The target was a CopY family transcriptional regulator from Actinomycetes.

Target sequence: MSAEPVGSAHGYIRSRADYLTRLRRIEGQARGLQRMVEEDQYCIDILTQVSAMTKALQAVALGLLADHIGHCVVNAAAAGDSAEAQAKLTEANEAIARLVRS

Starting binder: SDDDDEIARRLERALRRQQRRMRRLERRMRRNPHRNRYDADEAVRLFNALVRAFRAAMRAGNRDLAFQILQAIAELLRTLAESL

Co-folded model of the target and the binder:
């Protein structure tokens, strides 16, 4: 009875909660960065924290893009709606290019 | 048609090549994960979503869309490789 359900039926709900948890942690990282600047902490320590925060945001962005591909592009392609699938893919390609160059 | 069949075969070979490349990149990313710009788990999720989209396009007979998805995969893998 203690085993967690495998493959929760509320995948969307769990994904939303996971993103919000990640974003709340990032918000805390930003507050910590504010305090480091206020306290005149060593520049390299501040830059290290900035780097960690950037990586955390990139992880959220990759996850959101994967969800978009998995729901919008895959479903449109499977339905044979070529015009919708191409529009969604073009949008996703532009987002990929922007993300990976940031 | 024979031309469409050849295009389909070329697209499938290209996908298999990118899957092998991704497996190698994943191993490199997991060897030293805190040095990576990109999270390995999220990169794999995005790659797998693109593969599923490719498969759906191929099943629908949409070679143009399948090719565009391969281009997106190639761009992703190039960026991951450059980040290591």
């Amino acid at each position: 009875m203690s085993a967690e359900p495998v493959g929760s039926a509320h995948g969307y709900i769990r994904s939303r909660a996971d993103y919000l948890t990640r974003l709340r942690r990032i918000e805390g990282q930003a507050r910590g960065l504010q305090r480091m600047v206020e306290e005149d902490q060593y520049c390299i320590d501040i830059l290290t924290q900035v780097s960690a925060m950037t990586k955390a945001l990139q992880a959220v962005a990759l996850g959101l893009l994967a969800d978009h591909i998995g729901h919008c592009v895959v479903n449109a392609a499977a339905a044979g709606d070529s015009a919708e699938a191409q529009a969604k893919l073009t949008e996703a390609n532009e987002a990929i290019a922007r993300l990976v160059r940031s | 048609s024979d031309d469409d069949d050849e295009i389909a075969r070329r697209l499938e070979r290209a996908l298999r090549r990118q899957q092998r490349r991704m497996r190698r990149l994943e191993r490199r990313m997991r060897r030293n994960p805190h040095r990576n710009r990109y999270d390995a788990d999220e990169a794999v999720r995005l790659f797998n979503a693109l593969v599923r989209a490719f498969r759906a396009a191929m099943r629908a007979g949409n070679r143009d869309l399948a090719f565009q998805i391969l281009q997106a995969i190639a761009e992703l893998l190039r960026t991951l490789a450059e980040s290591l």

Nothing was measured in a lab: the structures were predicted, and each effect was judged by the model's interface score.

The first step combined two binder replacements, N48K in helix 2 and E75R in helix 3. N48 had no steady target contact, while E75 formed a salt bridge with target R101. The pair was predicted to be advantageous and was kept. K48 also found no steady partner, and R75 lay against target I96. Arginine's long aliphatic stem may have suited that hydrophobic spot, but neither replacement was tested alone.

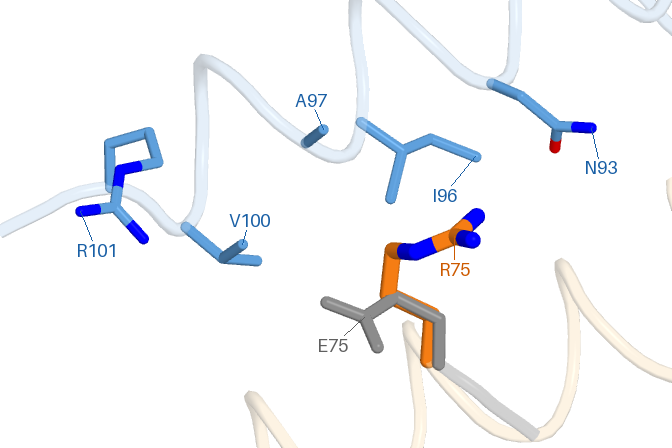
E75R near target I96 and R101, with the old side chain gray, the new one orange and target residues blue. Each close-up shows one of several predicted models, with close polar atoms joined by dashes; the description keeps to bonds found in a majority of the models.

Next came D39G and L46I. Loop residue D39 had grazed target A59 and L62, and L46 in helix 2 had rested on target L65 and A66. The variant was far inferior by the score to the best design so far. The model could not place it confidently. Glycine may have loosened the loop, or the β-branched isoleucine may have fitted poorly.

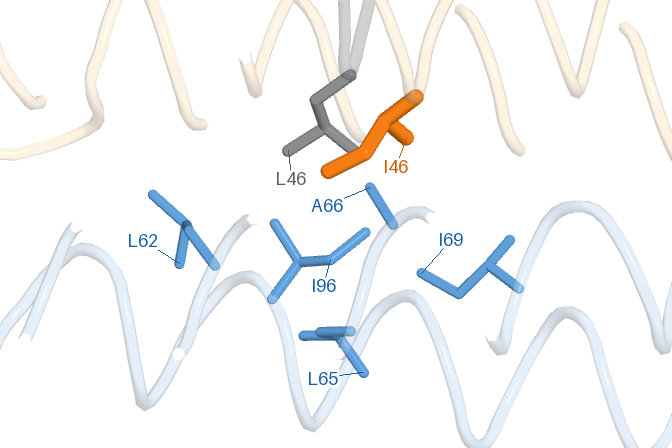
L46I beside target L62, L65, A66 and I69.

R52P and R75T replaced a helix 2 arginine that brushed target G70 and V74, and the arginine lying on target I96. This step was predicted to be highly damaging. No reliable binding mode emerged. Proline breaks a helix's backbone hydrogen bonding, making it the likelier cause, though threonine could have contributed.

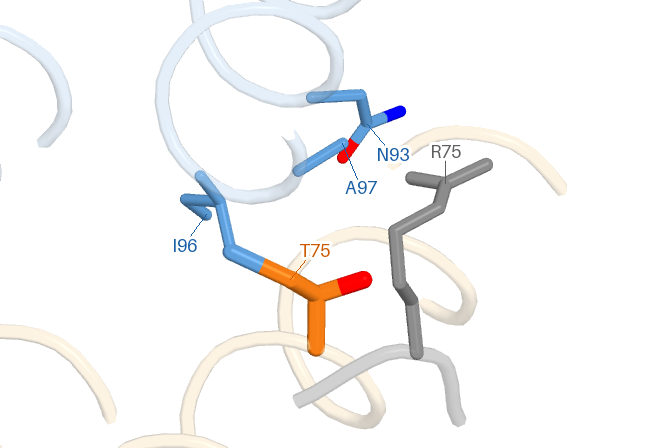
R75T near target N93, I96 and A97.

R37H changed a loop residue resting against target Q58, while R75E returned the residue on target I96 to glutamate. The modelled interaction got weaker. H37 added a hydrogen bond to target Q58, but E75 hardly reached I96. That fitted a preference for arginine at binder position 75, without ruling out a cost from histidine.

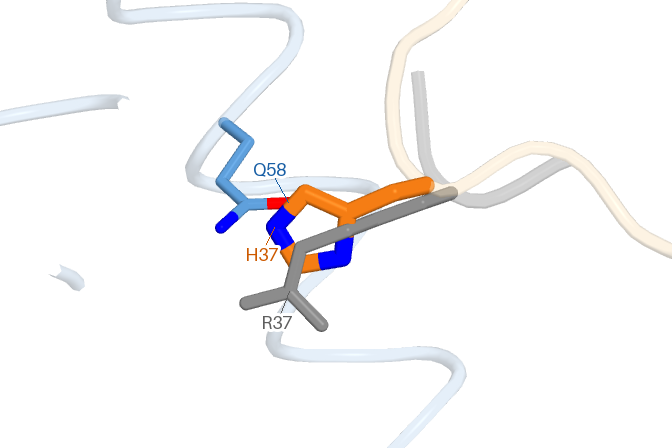
R37H next to target Q58.

E42D shortened a helix 2 glutamate that formed a salt bridge with target R22 and lay across target A59 and L62. By the score it was far inferior, and no confident complex was obtained. Since aspartate kept the charge, the missing methylene probably mattered for reaching the arginine and covering the nonpolar surface.

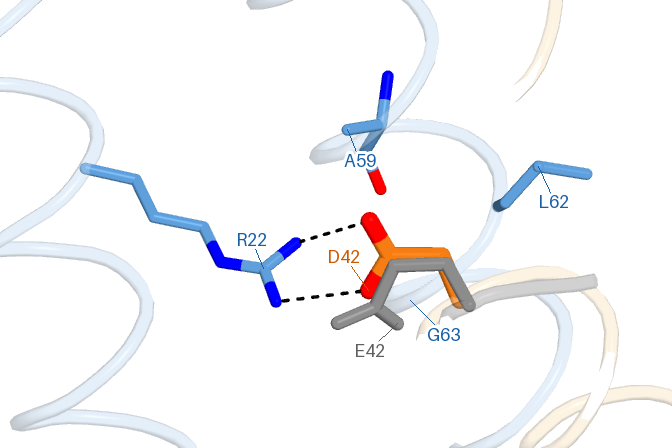
E42D with target R22, A59 and L62.

A56G and L65P were then tried together. Binder A56 in helix 2 had skimmed target V74, A77 and A78, and binder L65 in helix 3 had nestled among target A77, A85, Q86 and L89. The modelled interaction became much weaker, with no dependable placement. Both replacements removed nonpolar surface and introduced poor helix formers, so either could have been responsible.

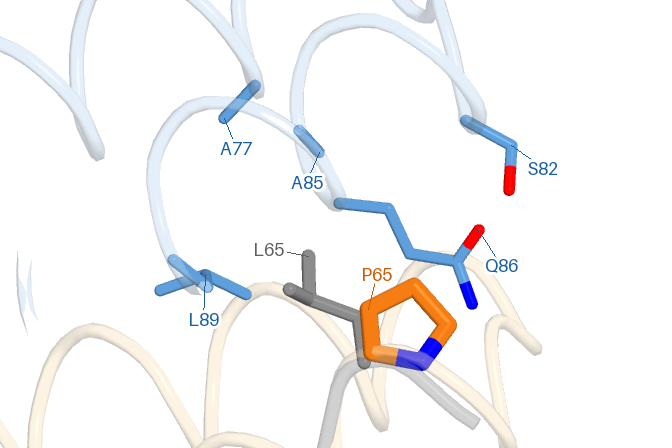
Binder L65P among target A77, A85, Q86 and L89.

E42I put a hydrophobic residue in place of the glutamate paired with target R22. It was predicted to be severely damaging, and the binder's position was left uncertain. Isoleucine could in principle cover target A59 and L62 but could not form a salt bridge, suggesting that nonpolar bulk was not enough here.

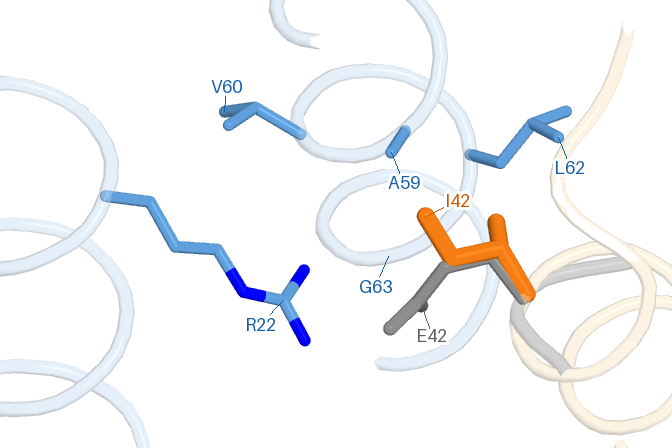
E42I laid onto the earlier design's pose, near target R22, A59 and L62.

The following step joined N62D, at a loop residue hydrogen-bonded to target S82, with T79V, at a helix 3 residue touching target V100. The result was far superior by the score, and both were carried forward. Each new residue kept its predecessor's contact. Elsewhere, binder R37 gained a hydrogen bond to the backbone of target S102 and binder Q68 gained one to target Q86, while binder I69 and R75 lost their packing against target L89 and I96, respectively. The binder may have settled differently, but the credit could not be divided between the replacements.

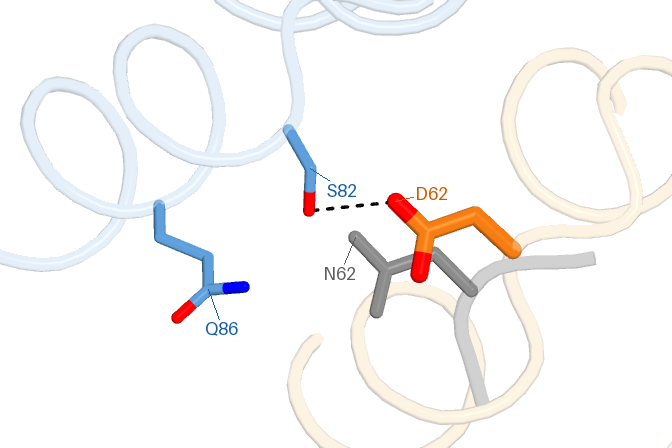
N62D beside target S82 and Q86.

In this new background, R52Q and L65V altered an arginine now leaning on target Y12 and the leucine covering target A77, A85 and Q86. The pair was predicted to be damaging. Q52 kept target Y12 and added V74, whereas V65 met target S82 and A85 but no longer A77 or Q86. Valine's shorter reach or the lost charge may have outweighed the packing gained nearby.

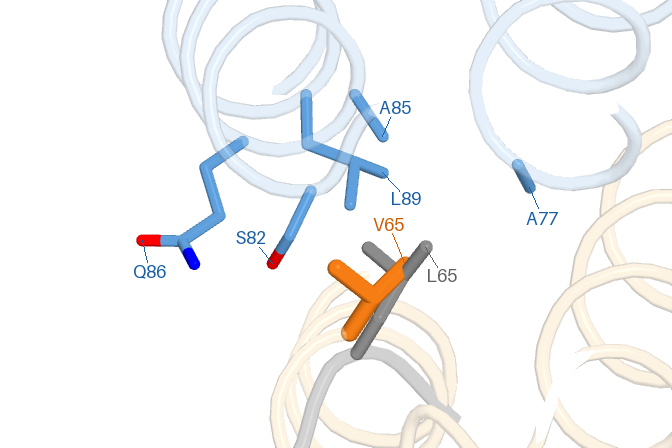
Binder L65V with target A77, S82, A85 and Q86.

E42Q was paired with V79M. E42 by then formed salt bridges with target R14 and R22, and V79 sat against target V100. The modelled interaction weakened. Q42 still covered target A59 and L62 but lost the salt bridges, while M79 stayed on target V100. Hydrogen bonds from binder N36 and R37 also disappeared. Losing the charge was a plausible cause, in line with E42I, although methionine's share was unknown.

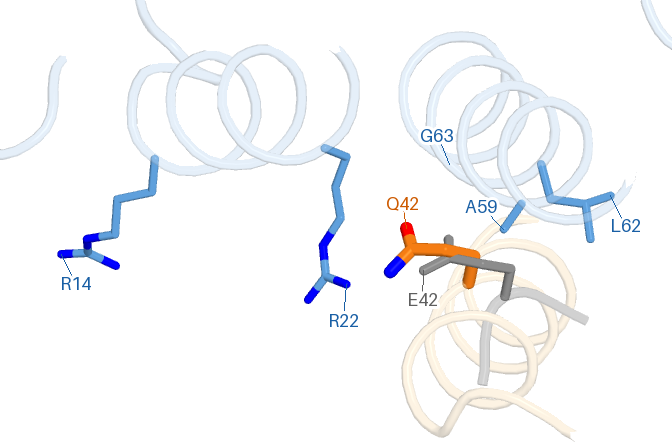
E42Q near target R14, R22, A59 and L62.

A43G removed a helix 2 methyl group that only brushed target L62. The variant was inferior by the score. Glycine made the same marginal contact, so the contacts offered no explanation; a less stable helix was one possibility.

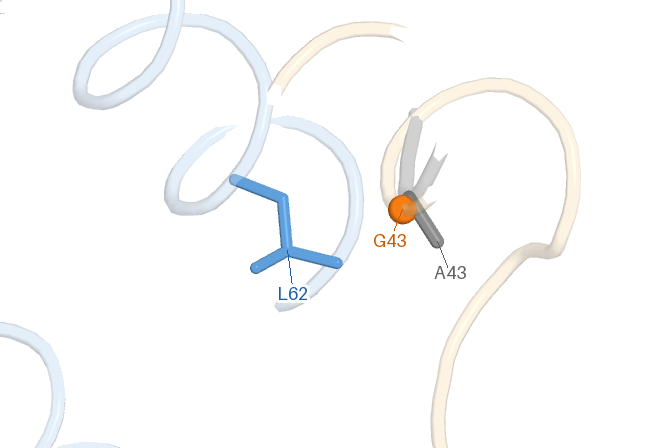
A43G next to target L62.

R45P replaced a helix 2 arginine that formed a salt bridge with target D67, hydrogen-bonded to the backbone of target Y12, and touched target A66 and the like-charged R14. This was predicted to be damaging. Proline retained only a glancing contact with A66, although binder D39 gained a salt bridge with target K55. Lost polar contacts and helix strain probably both counted.

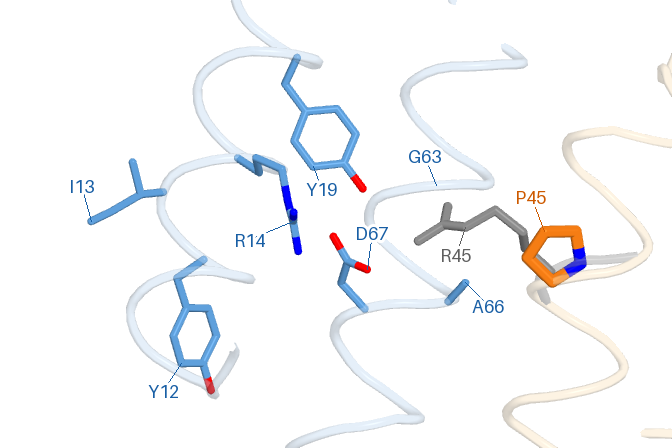
R45P with target Y12, R14, A66 and D67.

D62F exchanged the loop aspartate bonded to target S82 for an aromatic residue. The modelled interaction got much weaker, and no trustworthy arrangement was found. Asparagine and aspartate had both made that hydrogen bond, so the site seemed to favor a small polar side chain.

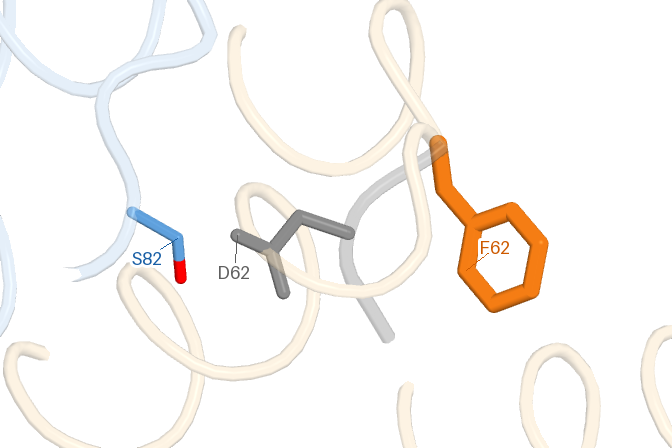
D62F laid onto the earlier design's pose, beside target S82.

V79A trimmed the side chain resting on target V100. It was predicted to be tolerated, scoring about the same, and the best design so far kept valine. Alanine still reached V100, though binder N36 lost its backbone hydrogen bond to target K55. Valine's extra bulk apparently added little.

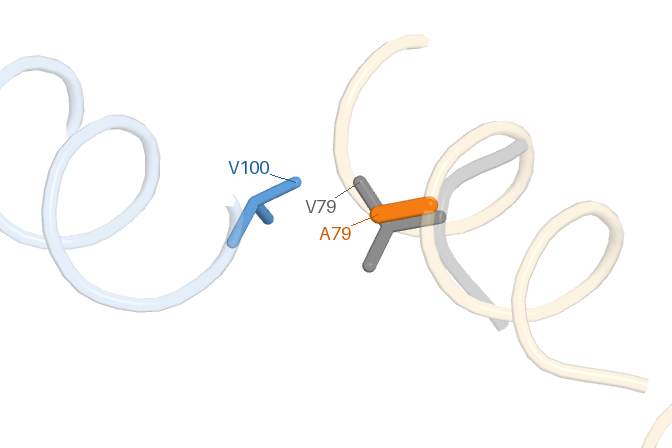
V79A against target V100.

L46H and A49M changed neighbors on one face of helix 2, where L46 had covered target L65 and A66, and A49 had met target A66 and I69. The combination was far inferior by the score and could not be positioned with confidence. Histidine may have been too polar for that patch, or methionine too large for alanine's space.

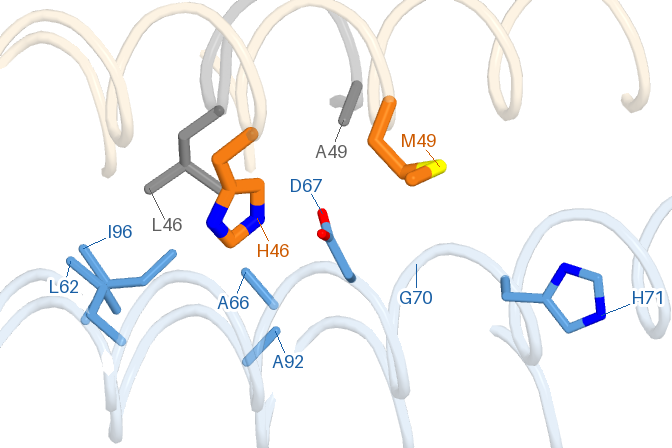
L46H and A49M near target L62, A66, D67 and G70.

A72T enlarged a helix 3 alanine that scarcely reached target L89 and N93. The modelled interaction got stronger, and the replacement was kept. Threonine packed against both residues and hydrogen-bonded to N93. Binder I69 also regained target L89, and binder H34 added a backbone hydrogen bond to target K55. With a methyl and a hydroxyl, threonine probably matched this partly nonpolar, partly polar site.

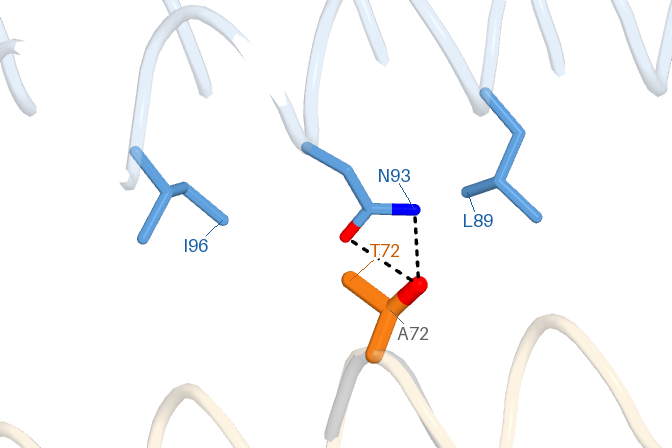
A72T with target L89, N93 and I96.

The best design overall carried N48K, N62D, A72T, E75R and T79V. It was far superior to the start by the score, and its interface was confidently predicted.

Its sequence: SDDDDEIARRLERALRRQQRRMRRLERRMRRNPHRNRYDADEAVRLFKALVRAFRAAMRAGDRDLAFQILQTIARLLRVLAESL

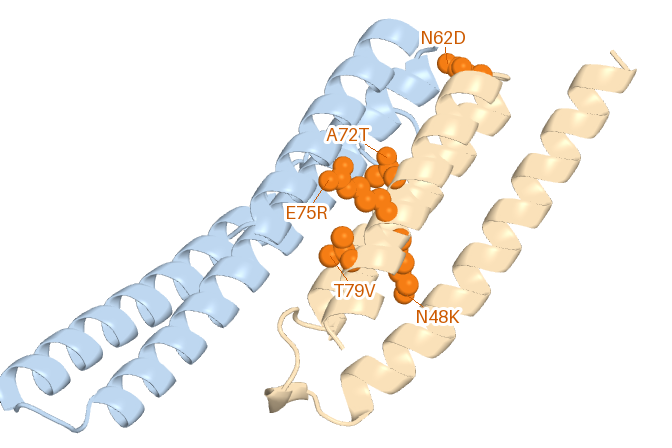
The whole final complex, with the target pale blue, the binder pale orange and side chains that differ from the start as orange spheres.

For this target, the predictions favored a compact nonpolar face on binder helix 2, with L46, A49, L50, A53 and A56 running along target L65, A66, I69, V73 and A77. Beside it they favored glutamate at binder position 42, offering both length and charge to target R22, and arginine at 45 for target D67. In the preceding loop, binder Y38 covered target L62 and L99, while binder H34, N36 and R37 supplied hydrogen bonds.

Further along the binder, the preferred choices were a small hydrogen-bonding residue at 62 for target S82, leucine at 65 for target A77, A85 and Q86, and threonine at 72 for target L89 and N93, supported by binder Q68 and I69. Either valine or alanine served at 79. The predictions argued against proline or glycine in the contacting helices, shortening or neutralizing E42, and an aromatic ring at 62. On the evidence of paired replacements only, they also argued against disturbing binder L46, A49 or L65.